Side-chain replacements in a minibinder against methyltransferase-like protein 27

The starting design is a 65-residue minibinder that sets a helix and two strands against its target, methyltransferase-like protein 27 from Diadema. All structures and outcomes here are computed predictions, not laboratory measurements.

Target sequence: MYEQTGAFVSTCVSPSAKHVEMPALDIIQVQKAYDSWSETYDEDNNKAGYNGPRVGAEKLLELLPGEGSKILDCPCGTGQAAREVKKLDINKTITGVDISEKSLALAKRTGLFDSLHKCDIMKDRLPFDDDTFDAILCVGGFIRSHLNQDVFPEFHRVVKPGGVIVIVMREQYLYTAPEFRGGRLDCAIVQGVEDGKFDYLYRQQFPRHIQDHEGVAFAIRVK

Starting binder: SSKIKIRKNVVRKSGEKLMKLIQSLDDFKLQSPHPVKIDLKISSGIDPETGRIIYNVTVDITITL

Structure prediction before any mutation:
Amino acid sequence: MYEQTGAFVSTCVSPSAKHVEMPALDIIQVQKAYDSWSETYDEDNNKAGYNGPRVGAEKLLELLPGEGSKILDCPCGTGQAAREVKKLDINKTITGVDISEKSLALAKRTGLFDSLHKCDIMKDRLPFDDDTFDAILCVGGFIRSHLNQDVFPEFHRVVKPGGVIVIVMREQYLYTAPEFRGGRLDCAIVQGVEDGKFDYLYRQQFPRHIQDHEGVAFAIRVK
Amino acid sequence: SSKIKIRKNVVRKSGEKLMKLIQSLDDFKLQSPHPVKIDLKISSGIDPETGRIIYNVTVDITITL
Repeated sequence: MYEQTGAFVSTCVSPSAKHVEMPALDIIQVQKAYDSWSETYDEDNNKAGYNGPRVGAEKLLELLPGEGSKILDCPCGTGQAAREVKKLDINKTITGVDISEKSLALAKRTGLFDSLHKCDIMKDRLPFDDDTFDAILCVGGFIRSHLNQDVFPEFHRVVKPGGVIVIVMREQYLYTAPEFRGGRLDCAIVQGVEDGKFDYLYRQQFPRHIQDHEGVAFAIRVK
Repeated sequence: SSKIKIRKNVVRKSGEKLMKLIQSLDDFKLQSPHPVKIDLKISSGIDPETGRIIYNVTVDITITL
């Protein structure tokens, strides 16, 4: 499940609804809901001013100085973040992973990906060897009932030492979603640093992640 | 509109102190009768004198009355 403009954003967490909590969806409901929206995903996001993909791509590429970097777009959705990466550097190699077959079919049509894989990122081992990627880009995946910090062991496993992980999410979810409030996400990153797994490169807020709502970019280096 | 702005400059903290700070800021925002915006900047490093992990932290708080 990814952050989307339009119907899904309106039903999950409304920026104007301070105390509205949406019930957690099971994985089948999440996949069906995402599949229903995937045919209009890119158009709906463009109309609502969704900038998270662009910001994520920009911050990722600032951290990747080499040629031929291999990026995991996780979750890739229909390819919005991959498109922004390719606009900035056509030579990056992008692998995508997503739980939605319909989103993967749309992502395949873009021609942006070297390979695409279906995976339940929260429950399954990622279908990649240790130290495969120079970076992970995760835009809009950190939302209620989708991805959270429990992905970090697998993200650490598949990213090369010295590689980077960039996570972009709506800032509001850090304080409203059960998975993140109470400082849980920041503390999980700090714990990873204390465990010798990560360097915490930065945490940065930015305007207009989606419409007038602020986003947060987290940048982590794998050790 | 009336706003109160509080800034704590870059603060070198241990991991334990940083985790407590983050949790206390979350609690403050949750309990406030006014809208609270918290802008945290965090990075990690190594203290050259002790070799221990330290964190550089900037906290900007805006309270809208």

The binder's helix lays L18, M19 and I22 along the target's G183 to Q191 stretch. Its second strand pairs with the target strand around R203, while I53 and Y55 on its third strand rest against target V193. Each mutant is compared with the parent, the best design so far.

What does V11K do in the binder's first strand?

Result: The mutant is predicted to bind better and becomes the parent. Neither valine nor lysine makes a steady target contact here. The pose shifts, but the contacts do not explain the gain.

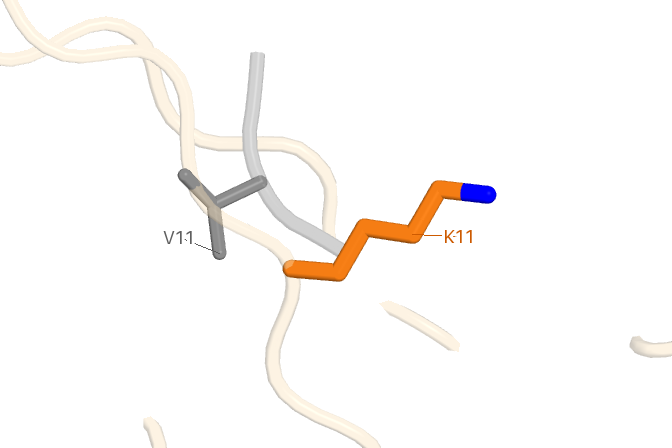
V11K, with no target residue near enough to draw; close-ups show old side chains in gray, new ones in orange and target residues in blue. Dashes in these pictures mark polar contacts in a single prediction; the text follows the consensus of the predictions, so the two can differ.

How do K20R and I22F in the helix fare together with I42A in the second strand?

Result: Predicted binding is about the same, so the parent stays. Binder position 20 remains free, and F22 lies against target D186 as isoleucine did. The smaller A42 still touches target Y200, but its backbone hydrogen bond moves from L201 to R203. Binder I38 and L40 gain contacts, so losses and gains may cancel.

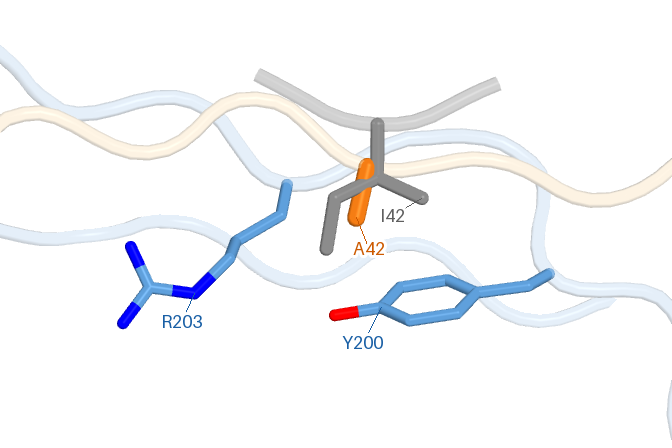
I42A beside target Y200 and R203, with the old binder overlaid on the new pose.

What about K8I, which removes a charge from the first strand?

Result: The modelled interaction hardly changes, and the replacement is set aside. Binder K8 leaned on target P23, whereas isoleucine finds no lasting partner, suggesting that this contact is dispensable.

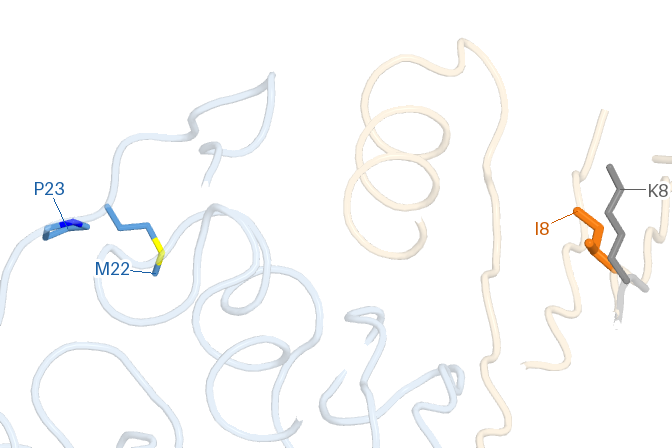
K8I near target M22 and P23.

How does the second strand respond to D39H?

Result: The modelled interaction gets much weaker. Binder D39 lay against target Q204 and hydrogen-bonded to the backbone of Q205. Histidine touches Q205 but bonds to E214 instead, and binder L18 loses target V190 as the pose shifts. The short aspartate may help hold the binder in position.

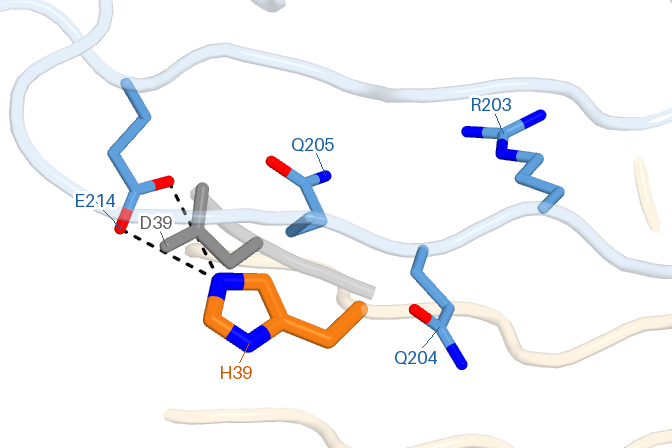
D39H with target R203, Q204, Q205 and E214.

What happens next door with L40W?

Result: No real change in binding is predicted, and the parent stays. Tryptophan keeps leucine's backbone pairing and packing with target R203 and adds a hydrogen bond to Y200. There seems to be room for a large ring, but no reward for it.

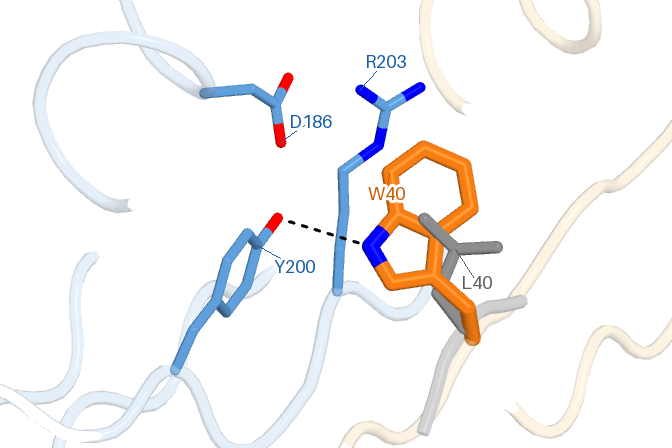
L40W with target D186, Y200 and R203.

What follows from M19V in the helix?

Result: This replacement is expected to hurt badly. Binder M19 stretched across target G183, D186, C187 and V190. Valine keeps C187 and V190 and touches F8, but gives up G183 and D186. A short, branched side chain probably cannot cover this patch as flexible methionine does.

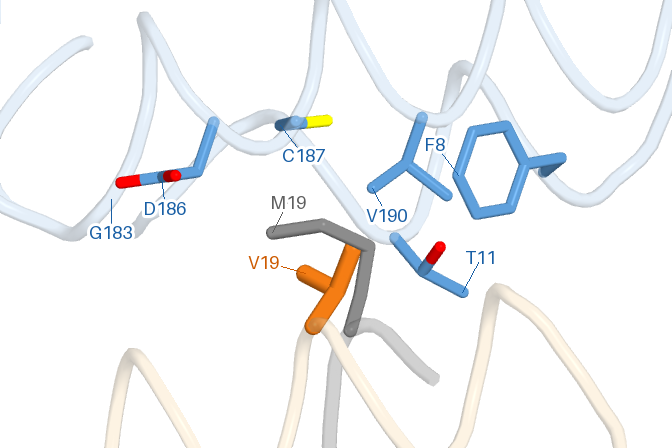
M19V among target F8, T11, G183, D186, C187 and V190.

What if I4T and K8I in the first strand accompany G15A in the helix?

Result: The combination is expected to help, and all three replacements pass into the new parent. Binder I4 only grazed target Q29, and neither T4 nor I8 holds a steady contact. At binder position 15, packing against target E194 replaces glycine's backbone hydrogen bond to it. Alanine also generally steadies helices, making G15A a plausible contributor. K8I alone changed little, but the effects of I4T and G15A cannot be separated.

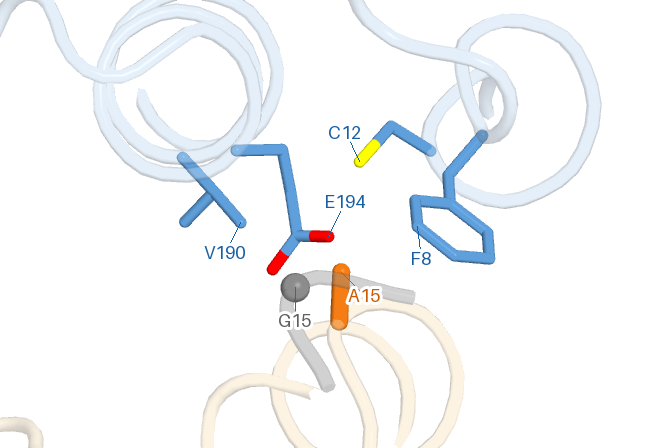
G15A with target F8, C12, V190 and E194.

How does M19I in the helix fare with R52K and Y55F in the third strand?

Result: The mutant is predicted to bind far worse, in a different pose. Binder I19 leaves methionine's patch for target G182. F55 lacks the hydroxyl that bonded to target E194, and moves from V193 to D186, C187 and V190. Binder position 52 stays out of contact. Either the change at 19 or that at 55 could have unseated the binder.

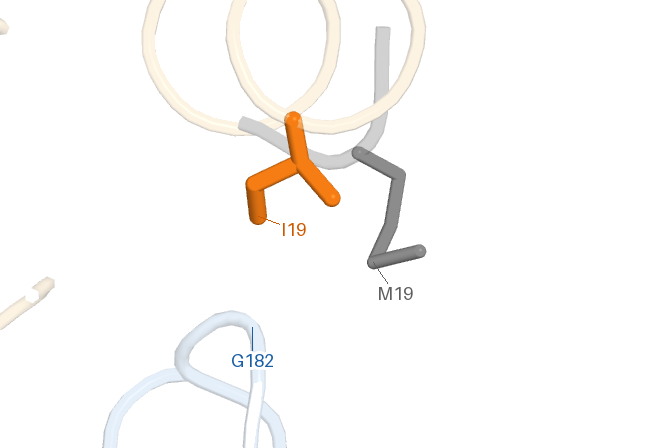
M19I beside target G182, with the old binder overlaid on the new pose.

What does Q23E do in the helix?

Result: Predicted binding falls sharply. Binder Q23 hydrogen-bonded to the backbone of target G182, while glutamate makes no stable contact, and binder I38 loses its backbone bond to target Q205. Glutamate has much the same shape but cannot donate a hydrogen bond, which a backbone carbonyl would require.

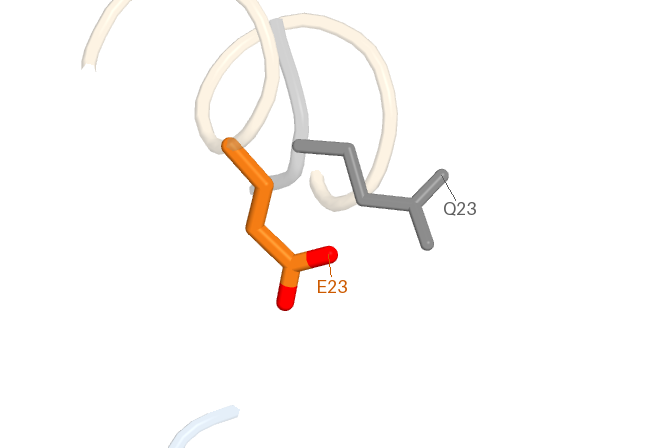
Q23E, with the old binder overlaid on the new pose and no target residue near enough to draw.

How about M19R, long like methionine but charged?

Result: The modelled interaction becomes far weaker. Arginine keeps target C187 and hydrogen-bonds to Q191, but abandons G183, D186 and V190. As with valine, the likely cost is lost coverage of the patch, and length alone does not restore it.

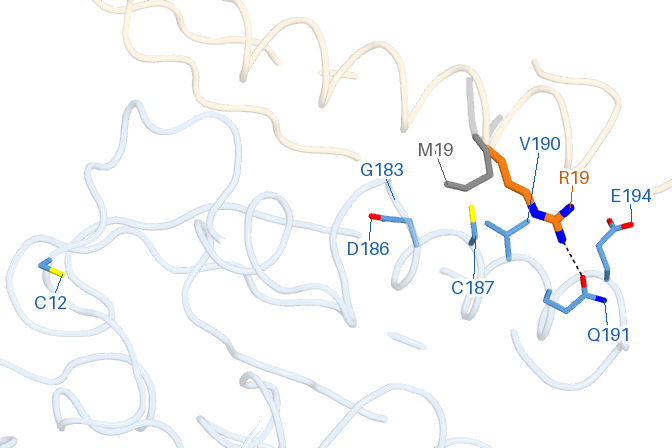
M19R among target C12, G183, D186, C187, V190, Q191 and E194.

And what does arginine do one turn along, in Q23R?

Result: Predicted binding is essentially level, so glutamine stays. Arginine preserves the hydrogen bond to the backbone of target G182. Taken with Q23E, this suggests that the position needs a donor.

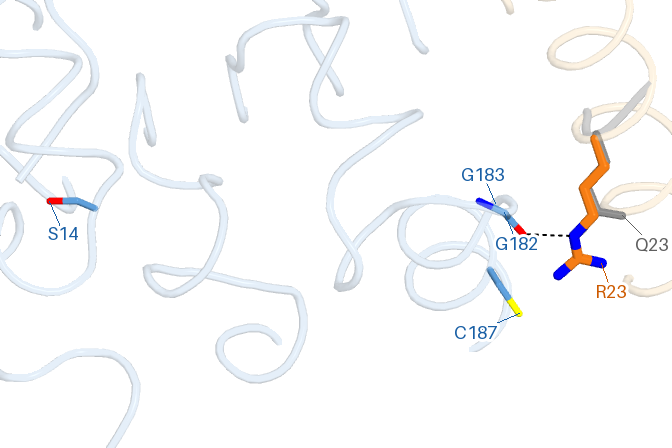
Q23R with target S14, G182, G183 and C187.

What comes of A15Y, a large ring on the helix?

Result: It is expected to hurt. Tyrosine adds target V190 to alanine's contact with E194, and binder Y55 also reaches V190. However, the pose shifts, binder M19 loses target G183, and binder Q23 loses its bond to G182. The ring may lever the helix away from that loop.

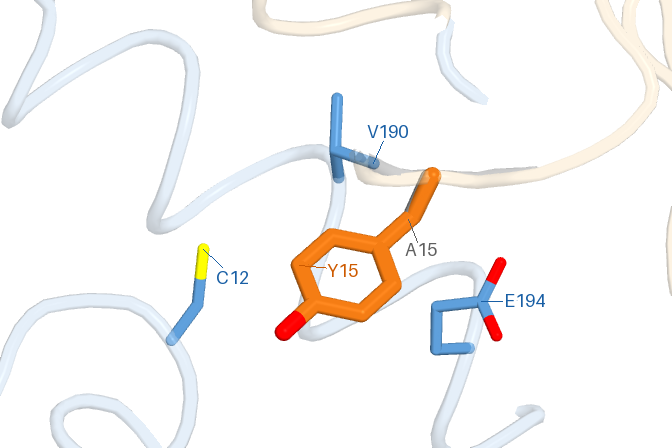
A15Y with target C12, V190 and E194.

How do K29A and L30M in the helix combine with K37R in the second strand?

Result: The modelled interaction gets weaker. Binder A29 loses lysine's salt bridge to target E171 and only brushes Y175, which M30 touches as leucine did. Binder R37 keeps target Q205, adds P207 and forms a salt bridge with E214. The losses at 29 may outweigh these gains, though no mutant tests K29A alone.

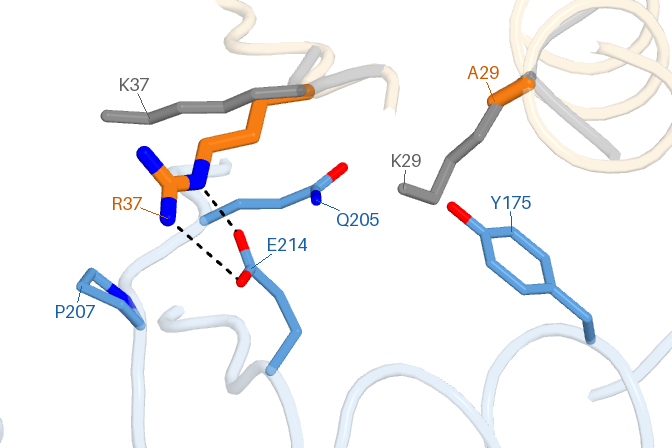
K37R and K29A with target Y175, Q205, P207 and E214, the old binder overlaid on the new pose.

What about E16D, D26E and K29R, helix replacements that each preserve charge?

Result: This mutant is predicted to bind much worse. Binder position 16 remains marginal, and R29 keeps target E171 and Y175. Binder D26 formed a salt bridge with target R203, despite the like-charged D186 nearby; the longer E26 bonds to the G182 backbone instead. Binder L30 also loses target Y175, and I38 its bond to Q205. Side-chain length at 26 may matter, but the three changes are not separated.

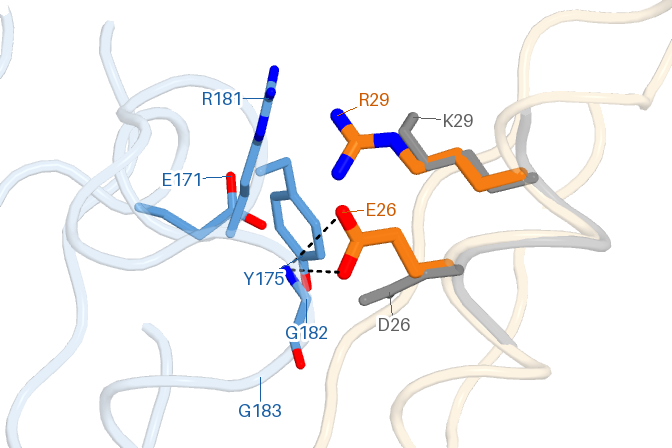
D26E and K29R with target E171, Y175, R181, G182 and G183, the old binder overlaid on the new pose.

What happens with E16N in the helix, L40F in the second strand and Y55K in the third?

Result: Predicted binding drops steeply. Binder N16 touches target V13, and F40 keeps R203 while adding Y200. K55 loses tyrosine's hold on target V193 and E194, and binder I53 leaves them too. Binder I38 also releases target Q205. Since position 40 accepted tryptophan, Y55K is a likely suspect, though unproven.

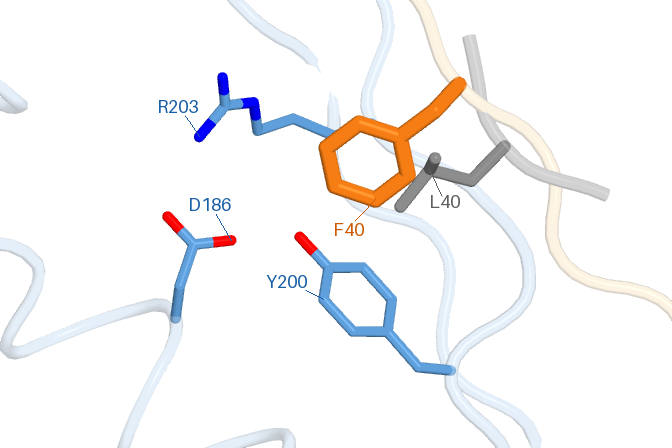
L40F with target D186, Y200 and R203, the old binder overlaid on the new pose.

What does R52K do alone in the third strand?

Result: The modelled interaction is practically unchanged, and the parent stays. Neither side chain steadily touches the target. The earlier loss with M19I, R52K and Y55F therefore probably came from position 19, position 55 or both.

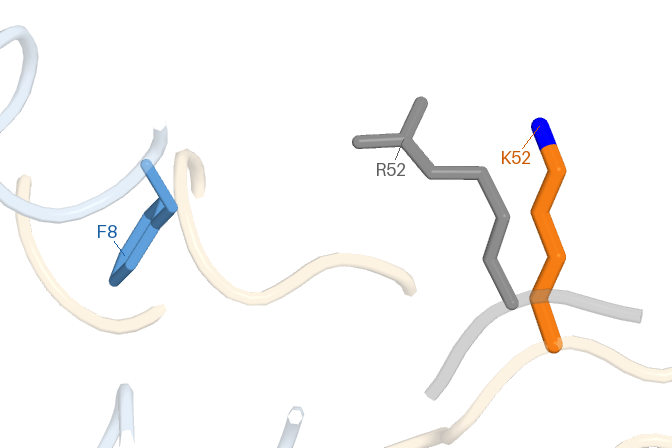
R52K near target F8.

The best design carries I4T, K8I, V11K and G15A. It is predicted to bind far better than the starting design, with a confidently modelled interface.

Final binder: SSKTKIRINVKRKSAEKLMKLIQSLDDFKLQSPHPVKIDLKISSGIDPETGRIIYNVTVDITITL

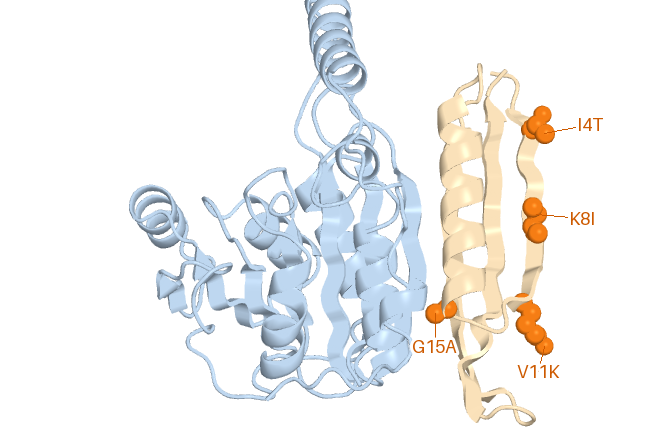
The final complex, with the target pale blue, the binder pale orange and side chains that differ from the start as orange spheres.

What does this target want? On the binder's helix, the predictions favor flexible, nonpolar methionine at 19 across target G183, D186, C187 and V190, a hydrogen-bond donor at 23 for target G182, and a small residue at 15 beside target E194. On the second strand, they favor aspartate at 39, flanked by backbone bonds to target L201, R203 and Q205.

Less certainly, because the evidence comes from combined replacements, they favor binder Y55 against target V193 and E194, binder D26 paired with target R203, and a long, positive side chain at binder position 29 for target E171 and Y175. Binder positions 8, 40 and 52 appear tolerant, and lysine is preferred to valine at 11 for reasons the contacts leave open. The predictions argue against valine or arginine at 19, glutamate at 23, tyrosine at 15 and histidine at 39, and against trading established contacts for new ones.